Side-chain replacements at the interface of a nanobody with a hemerythrin family protein

The surface covered by the nanobody lay mainly on helices of a hemerythrin family protein from Rhodocyclales, where charged side chains were interspersed with hydrophobic ones. All structures and effects on binding described here were computed, and are presumably reasonable estimates, but none was measured.

Target sequence: MYVAQHLIDWNSAYSIGLDEIDDQHKVLFDIINGMWASVINREKGGPLLDALDELERYTVTHFTAEETFMRSHGYSNFEAHKKQHDQFISRVRSERQSIEAGGPVSLDMINFLKDWLINHILVQDKAYAAEFKNKKLGVLGGFFSRLLRI

Starting nanobody sequence: QVQLQESGGGLVQAGGSLRLSCTVSGRTSSLYAIGWFRQAAGKGREFVAAMSNTGISIYHTDSVKGRFTISKDSAKNTMYLQMNSLKPEDTAVYYCAHGTVLRRLTSPEDVDNWGQGTQVTVSS

A model of the two together, with the target as the first chain:
């Protein structure tokens, strides 16, 4: 069986039409690919734990930026979207804690995180971007960048 | 530690092209950012372009967008900067830079390791 060198490639179908958010999604893909590489290369727990720390911190920052945007623009499905964000963060923290305590590392865990992220982008993030696009176009370009730098 | 070796600089006429190379060796993490900064005479180092080692994250400063392309050869641990439509204002020492993908490698403060630099001179 061939195990791929990295798990996720970027595809233009993943774009939600917001350049800053697309860039953040690419960073999340890179973090998950780093975790994948760590496991297939049998690196000891330090690099994987570092990658999980990176995933948690960056995901919190990214989801906070999206939630602030959605709330400030009155996204109709904000609460359901935030619930999805909270569930993902909880899962990442649980996996990190398990590995810190000496628990097993599995490719199934990394595949779950990858599949969750891809589906969340394709369904949930596209939905909020589409609703905002129908209301207002062209103003979004700088908003997320300014928010994240605060 | 990480070692960065640049090549490909030189003298070129305006409108011409050059390709810079940066080979990464030594101990690296499984995820890193690598890219290029440049320093014109009397100026600080400024960001040009960078990418993650996976090739998924790619970004350029506005003044080179559409003219410069960053890419990699994964088999050789080598990153390239293809510079087309060169202008005299592109004249600078170009430095390969290595750091984390998390902070976007766009400020000199975020760079963990530098190359020695290669001179690019664009005559008009």
């Amino acid at each position: 069986m061939y195990v791929a060198q990295h798990l996720i490639d970027w595809n233009s179908a993943y774009s939600i039409g917001l350049d800053e958010i697309d860039d953040q999604h690419k960073v999340l893909f890179d973090i998950i690919n780093g975790m994948w590489a760590s496991v297939i290369n049998r690196e000891k727990g330090g690099p994987l734990l570092d990658a999980l720390d990176e995933l948690e911190r960056y995901t919190v920052t990214h989801f906070t930026a999206e939630e602030t945007f959605m709330r400030s623009h009155g996204y109709s499905n904000f609460e359901a979207h935030k619930k999805q964000h909270d569930q993902f963060i909880s899962r990442v923290r649980s996996e990190r804690q398990s590995i810190e305590a000496g628990g097993p590392v599995s490719l199934d865990m990394i595949n779950f995180l990858k599949d969750w992220l891809i589906n969340h982008i394709l369904v949930q993030d596209k939905a909020y971007a589409a609703e905002f696009k129908n209301k207002k176009l062209g103003v979004l370009g700088g908003f997320f960048s300014r928010l994240l730098r605060i | 530690q990480v070692q960065l070796q640049e090549s490909g600089g030189g003298l070129v006429q305006a409108g011409g092209s050059l390709r810079l190379s940066c080979t990464v060796s030594g101990r690296t993490s499984s995820l890193y950012a690598i890219g290029w900064f440049r320093q014109a005479a009397g100026k600080g180092r400024e960001f040009v372009a960078a990418m993650s080692n996976t090739g998924i994250s790619i970004y350029h400063t506005d003044s080179v967008k559409g003219r410069f392309t960053i890419s990699k050869d994964s088999a050789k641990n080598t990153m390239y900067l293809q510079m087309n439509s060169l202008k005299p204002e592109d004249t600078a020492v170009y430095y390969c830079a290595h750091g984390t993908v998390l902070r976007r490698l766009t400020s000199p403060e975020d760079v963990d390791n530098w190359g020695q630099g290669t001179q690019v001179t664009v005559s008009s």

Residues were numbered sequentially along each chain, not by an antibody scheme. In the starting design, which served as the first lead, CDR2 residues S52, T54 and S57 hydrogen-bonded to target D30, while I56 rested against target K26 and D30. L31 in CDR1 contacted target D30 and G34, and L102 in CDR3 met target I31 and E54. Each variant was made from the current lead and compared with it.

(1) I56V+S57D was strongly disfavored by the calculation, and no reliable binding mode remained. Valine shortened the side chain lying on target K26 and D30, while aspartate replaced a hydrogen-bond partner of D30 with a like charge. Either change could have been responsible.

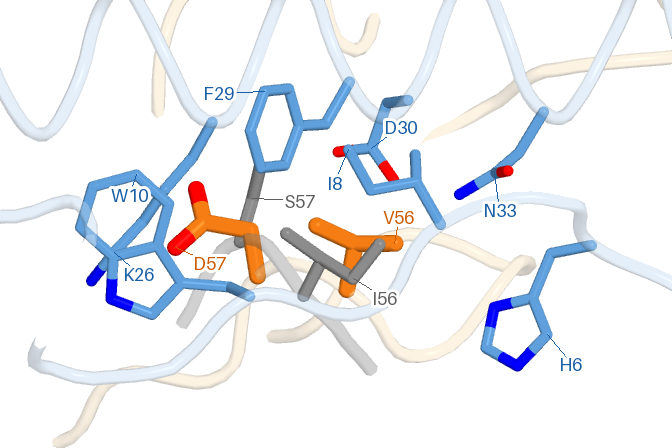
I56V+S57D near target K26, F29 and D30, with old side chains in gray, new ones in orange and target residues in blue. Only one of the repeated predictions is pictured each time, with dashes for its possible hydrogen bonds; the discussion ignores those that don't recur across predictions.

(2) S30Y+S52H underperformed badly in silico and could not be placed with confidence. Binder S30 had only grazed target A37 and E43, whereas S52 had hydrogen-bonded to target D30, where a histidine ring may not have fitted.

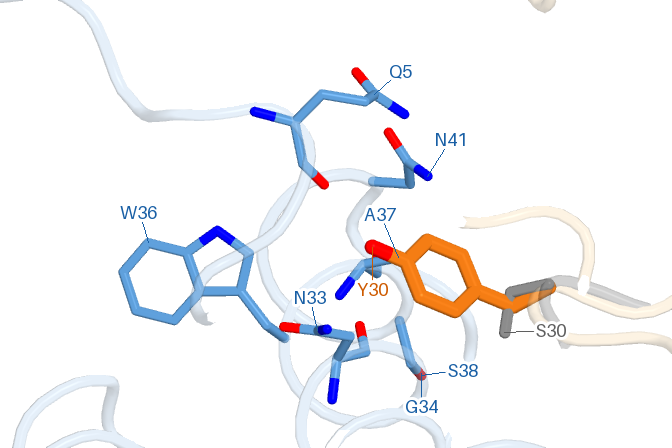
S30Y, laid onto the earlier design's pose, near target G34, A37 and N41.

(3) T54Q was predicted to boost binding greatly and became the current lead. Threonine's hydrogen bond to target D30 gave way to a backbone hydrogen bond with target H6 and packing against D30, N33 and G34. The longer glutamine apparently bridged the helix and a neighboring loop. Binder I56 also gained a backbone hydrogen bond to target D30, and L102 reached target Y58.

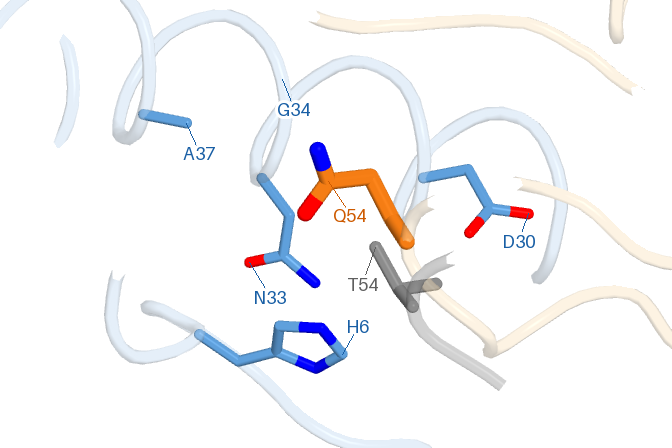
T54Q among target H6, D30, N33 and G34.

(4) With S57N, predicted affinity fell sharply. Asparagine still hydrogen-bonded to target D30 and added contact with K26, but serine's backbone hydrogen bond disappeared, as did the packing of binder S52 against D30. The geometry around this aspartate seemed sensitive even to a conservative replacement.

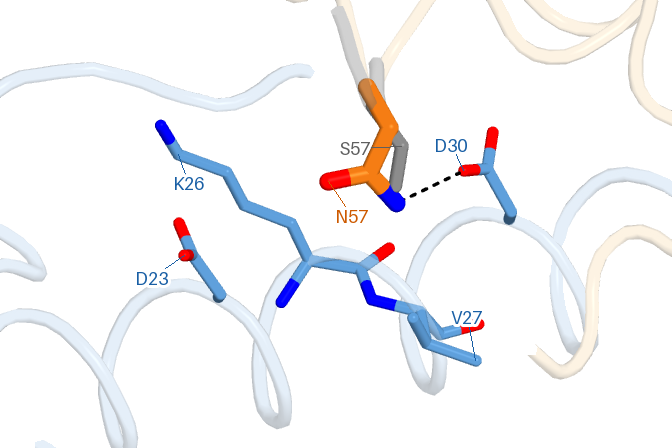
S57N beside target K26, V27 and D30.

(5) I56R+R104Y was predicted to be severely damaging and left the complex undefined. Arginine put a charge where isoleucine had lain against target K26, F29 and D30, and tyrosine could not reproduce the salt bridge from R104 in CDR3 to target D23.

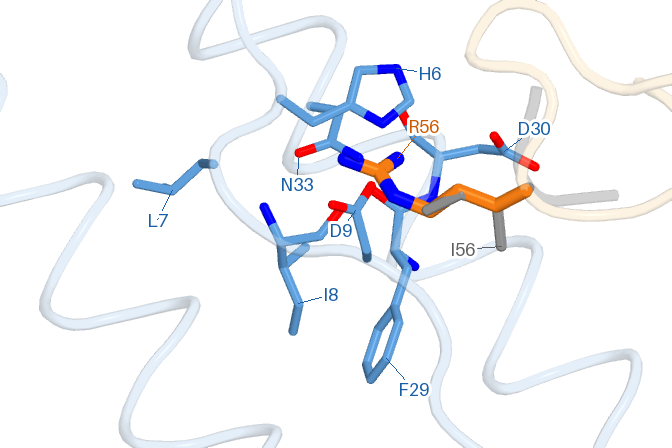
I56R, laid onto the earlier design's pose, near target I8, F29 and D30.

(6) L31M underperformed in silico. Methionine touched target D30 and I31 just as leucine had, although binder S52 no longer packed against D30. The contacts offered little further explanation.

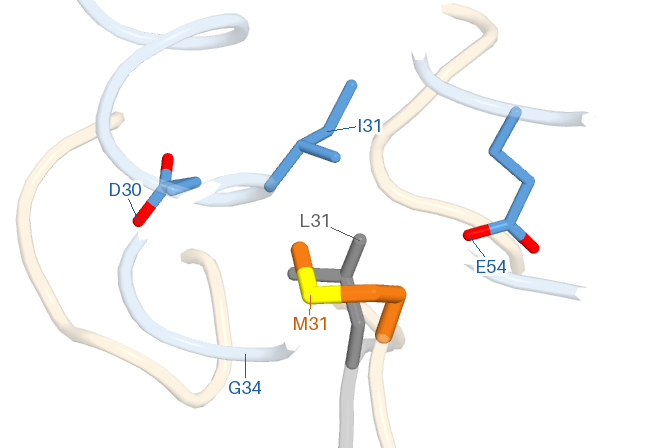
L31M beside target D30, I31 and G34.

(7) The calculation heavily disfavored I56K, for which no dependable orientation emerged. This single replacement suggested that the site formed by target K26, F29 and D30 suited a branched hydrophobic side chain far better than a flexible cation, which K26 might also repel.

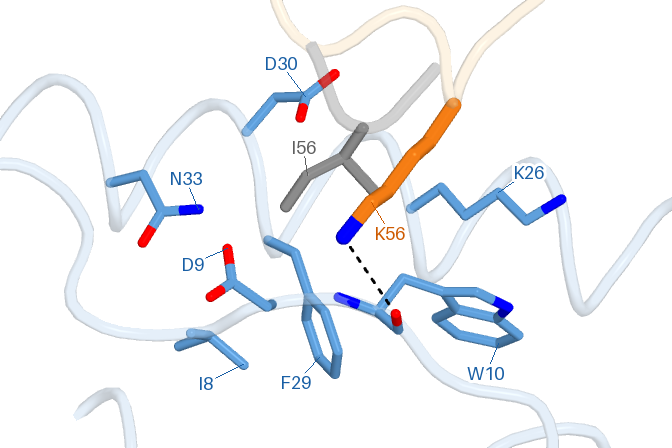
I56K near target K26, F29 and D30.

(8) I34V was predicted to be tolerated, with essentially no change, and was not carried forward. Neither side chain at this CDR1 position made persistent contact with the target.

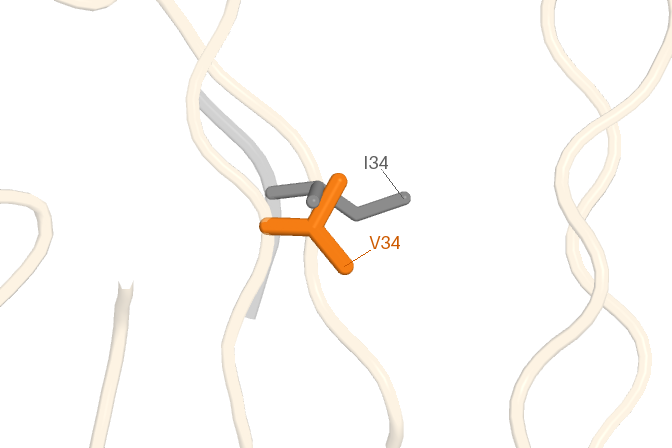
I34V, with no target residue close enough to be drawn.

(9) S57R+L102S outperformed the current lead in silico and succeeded it. Arginine exchanged serine's hydrogen bonds for a salt bridge to target D30 and lay along K26 and V27, plausibly exploiting both its charge and its length. Binder S102 kept contact with target Y58 but left E54, which binder V101 now met, while L31 traded target D30 for A51. Neither replacement could be credited alone.

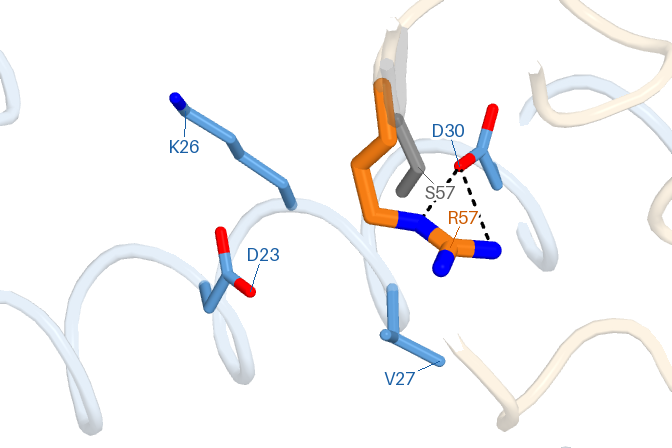
S57R beside target K26, V27 and D30.

(10) S30Y+L31Y was predicted to diminish binding greatly. Y30 spread across target G34, A37, S38, N41 and E43, hydrogen-bonding to N41, but Y31 lost leucine's contacts with target I31 and E54. Binder Q54 lost some packing, and I56 its backbone hydrogen bond. The bulky rings may have gained peripheral contacts at the expense of CDR2.

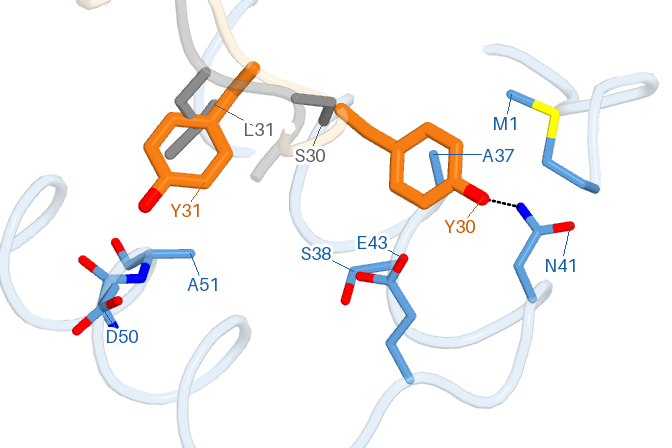
S30Y+L31Y near target A37, N41, E43 and A51.

(11) Predicted affinity rose with T100K+S102Y, and both replacements entered the current lead. Tyrosine lay against target E54 and Y58, whereas serine had reached only Y58. Binder T100 had brushed target E54, and lysine made no lasting contact. The broader aromatic surface was thus the likelier cause, although it was not tested separately.

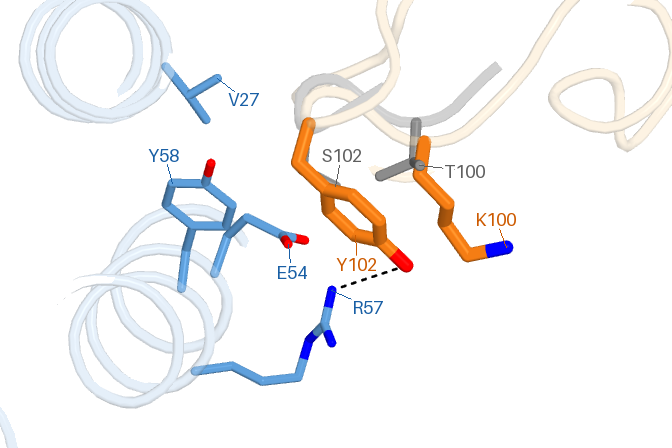
T100K+S102Y near target V27, E54 and Y58.

(12) R57S+V101Q was strongly disfavored by the calculation. Restoring serine removed the salt bridge to target D30 and left only a glancing contact with K26. Q101 hydrogen-bonded to D30 in place of valine's packing against target E54, which evidently did not compensate.

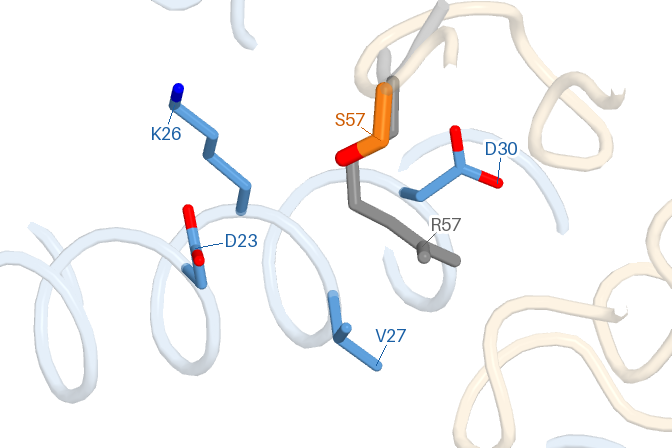
R57S beside target K26, V27 and D30.

(13) For S30F+R57F, predicted affinity fell steeply. F57 covered target D23, K26 and V27 but could not form the salt bridge to D30. Binder S30 had hydrogen-bonded to the backbone of target P47, whereas F30 met target G34, A51 and E54. Altered contacts elsewhere suggested that the nanobody had shifted.

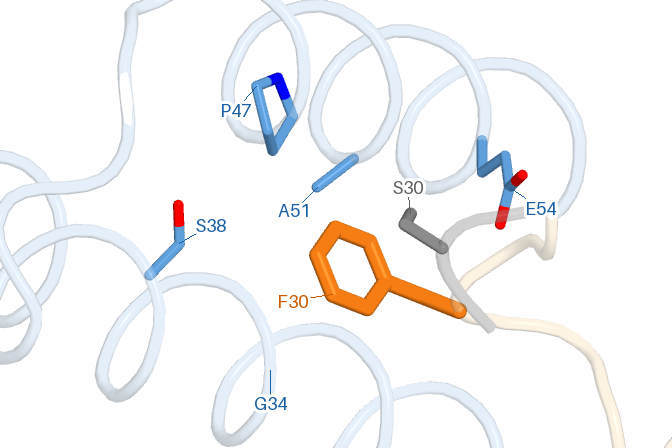
S30F near target G34, P47, A51 and E54, with the old binder laid onto the new pose.

(14) S52R+Y102D was predicted to be highly damaging, and no credible complex formed. Arginine may have been too large for the place where serine bonded to target D30, despite its complementary charge. Aspartate removed the ring resting on target E54 and Y58 and probably repelled E54.

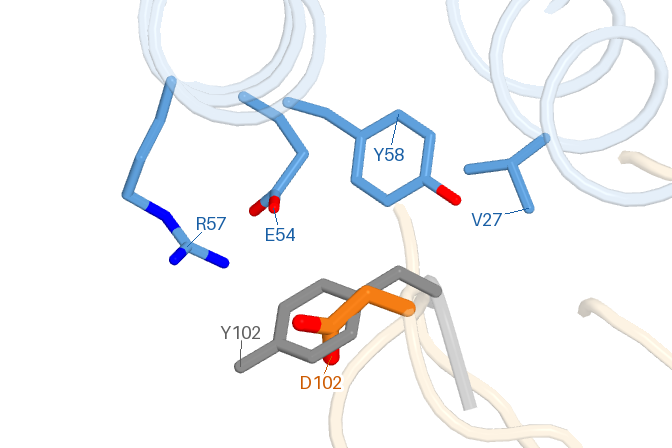
Y102D, laid onto the earlier design's pose, near target E54 and Y58.

(15) I56F+R57Q underperformed by a wide margin in silico, leaving the nanobody's placement uncertain. Glutamine lacked the charge to pair with target D30, and phenylalanine, though hydrophobic, may have fitted poorly into isoleucine's site beside target K26 and F29.

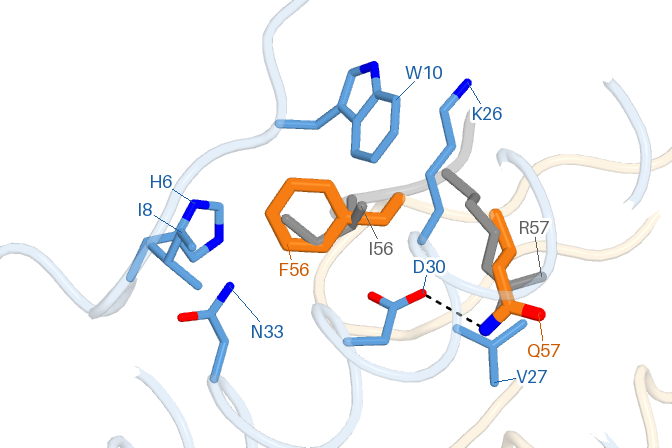
I56F+R57Q near target W10, K26, V27 and D30.

(16) The calculation strongly disfavored S52N+R104E and found no reliable arrangement of the two proteins. Asparagine enlarged a hydrogen-bond partner of target D30, while glutamate reversed the charge that had paired with target D23, presumably turning attraction into repulsion.

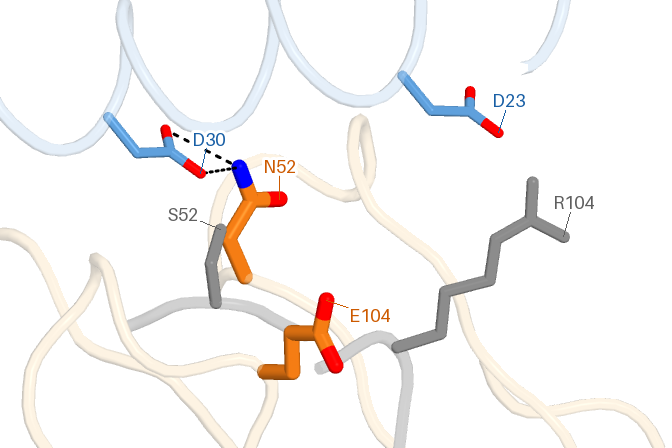
S52N+R104E with target D23 and D30.

(17) S30K+G55R was predicted to diminish binding. Lysine formed a salt bridge with target E43 but gave up serine's hydrogen bond and packing at P47, possibly a poor exchange. In CDR2, G55 had skimmed target D30, and the much larger arginine merely brushed H6 and D30.

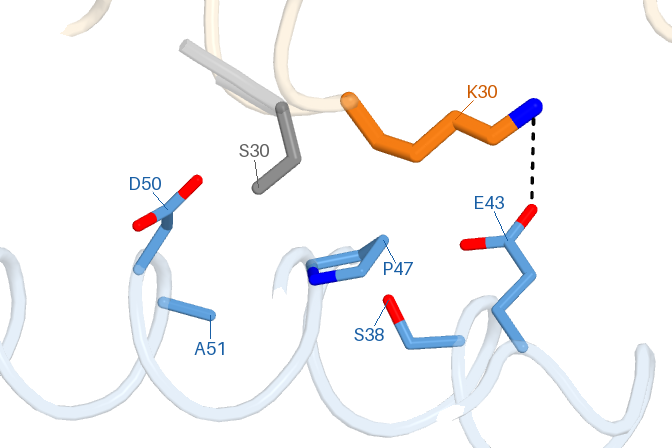
S30K near target E43, P47 and D50.

(18) I56T+R57K was predicted to be very damaging and yielded no well-defined binding mode. Threonine offered less hydrophobic surface to target K26 and F29. Lysine retained the positive charge but lacked arginine's planar guanidinium group, which suits a carboxylate such as target D30. Their effects could not be separated.

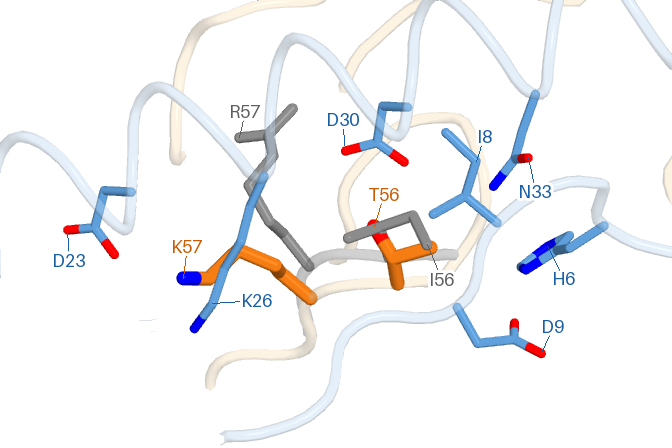
I56T+R57K, laid onto the earlier design's pose, near target D23, K26 and D30.

The best design overall was variant 11, which carried T54Q+S57R+T100K+L102Y relative to the start. It far outperformed the starting nanobody in silico, and its interface was predicted with confidence.

Final nanobody sequence: QVQLQESGGGLVQAGGSLRLSCTVSGRTSSLYAIGWFRQAAGKGREFVAAMSNQGIRIYHTDSVKGRFTISKDSAKNTMYLQMNSLKPEDTAVYYCAHGKVYRRLTSPEDVDNWGQGTQVTVSS

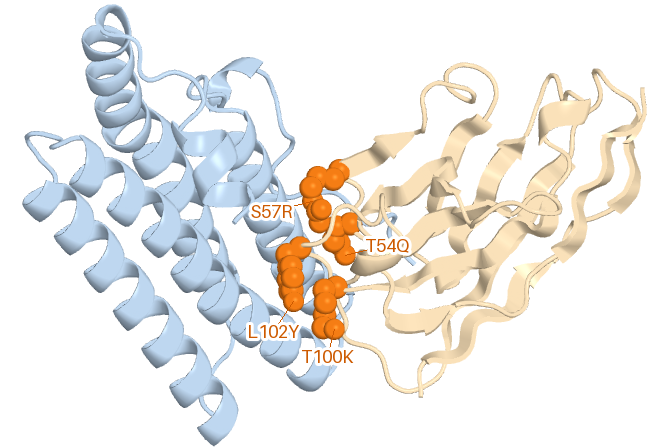
The whole final complex, with the target in pale blue, the binder in pale orange and side chains that differ from the start as orange spheres.

Taken together, the predictions favored a binder whose CDR2 surrounded target D30. This meant a small hydrogen-bonding serine at position 52, glutamine at 54 reaching target H6, N33 and G34, isoleucine at 56 against target K26 and F29, and arginine at 57 pairing with D30. Only T54Q was shown to be favored on its own. In CDR3, the preferred arrangement placed valine at 101 against target E54, an aromatic ring at 102 against E54 and Y58, and a positive charge at 104 opposite D23. In CDR1, it kept serine at 30 by target P47 and leucine at 31 against target I31 and A51.

The predictions argued against methionine at binder position 31, lysine at 56 and asparagine at 57. Every variant that replaced S30, S52, I56, R57 or R104, or added an acidic residue facing this acidic surface, was also disfavored, although most of that evidence came from paired replacements. Additional contacts at the rim brought no predicted benefit when the interactions around target D30 were disturbed.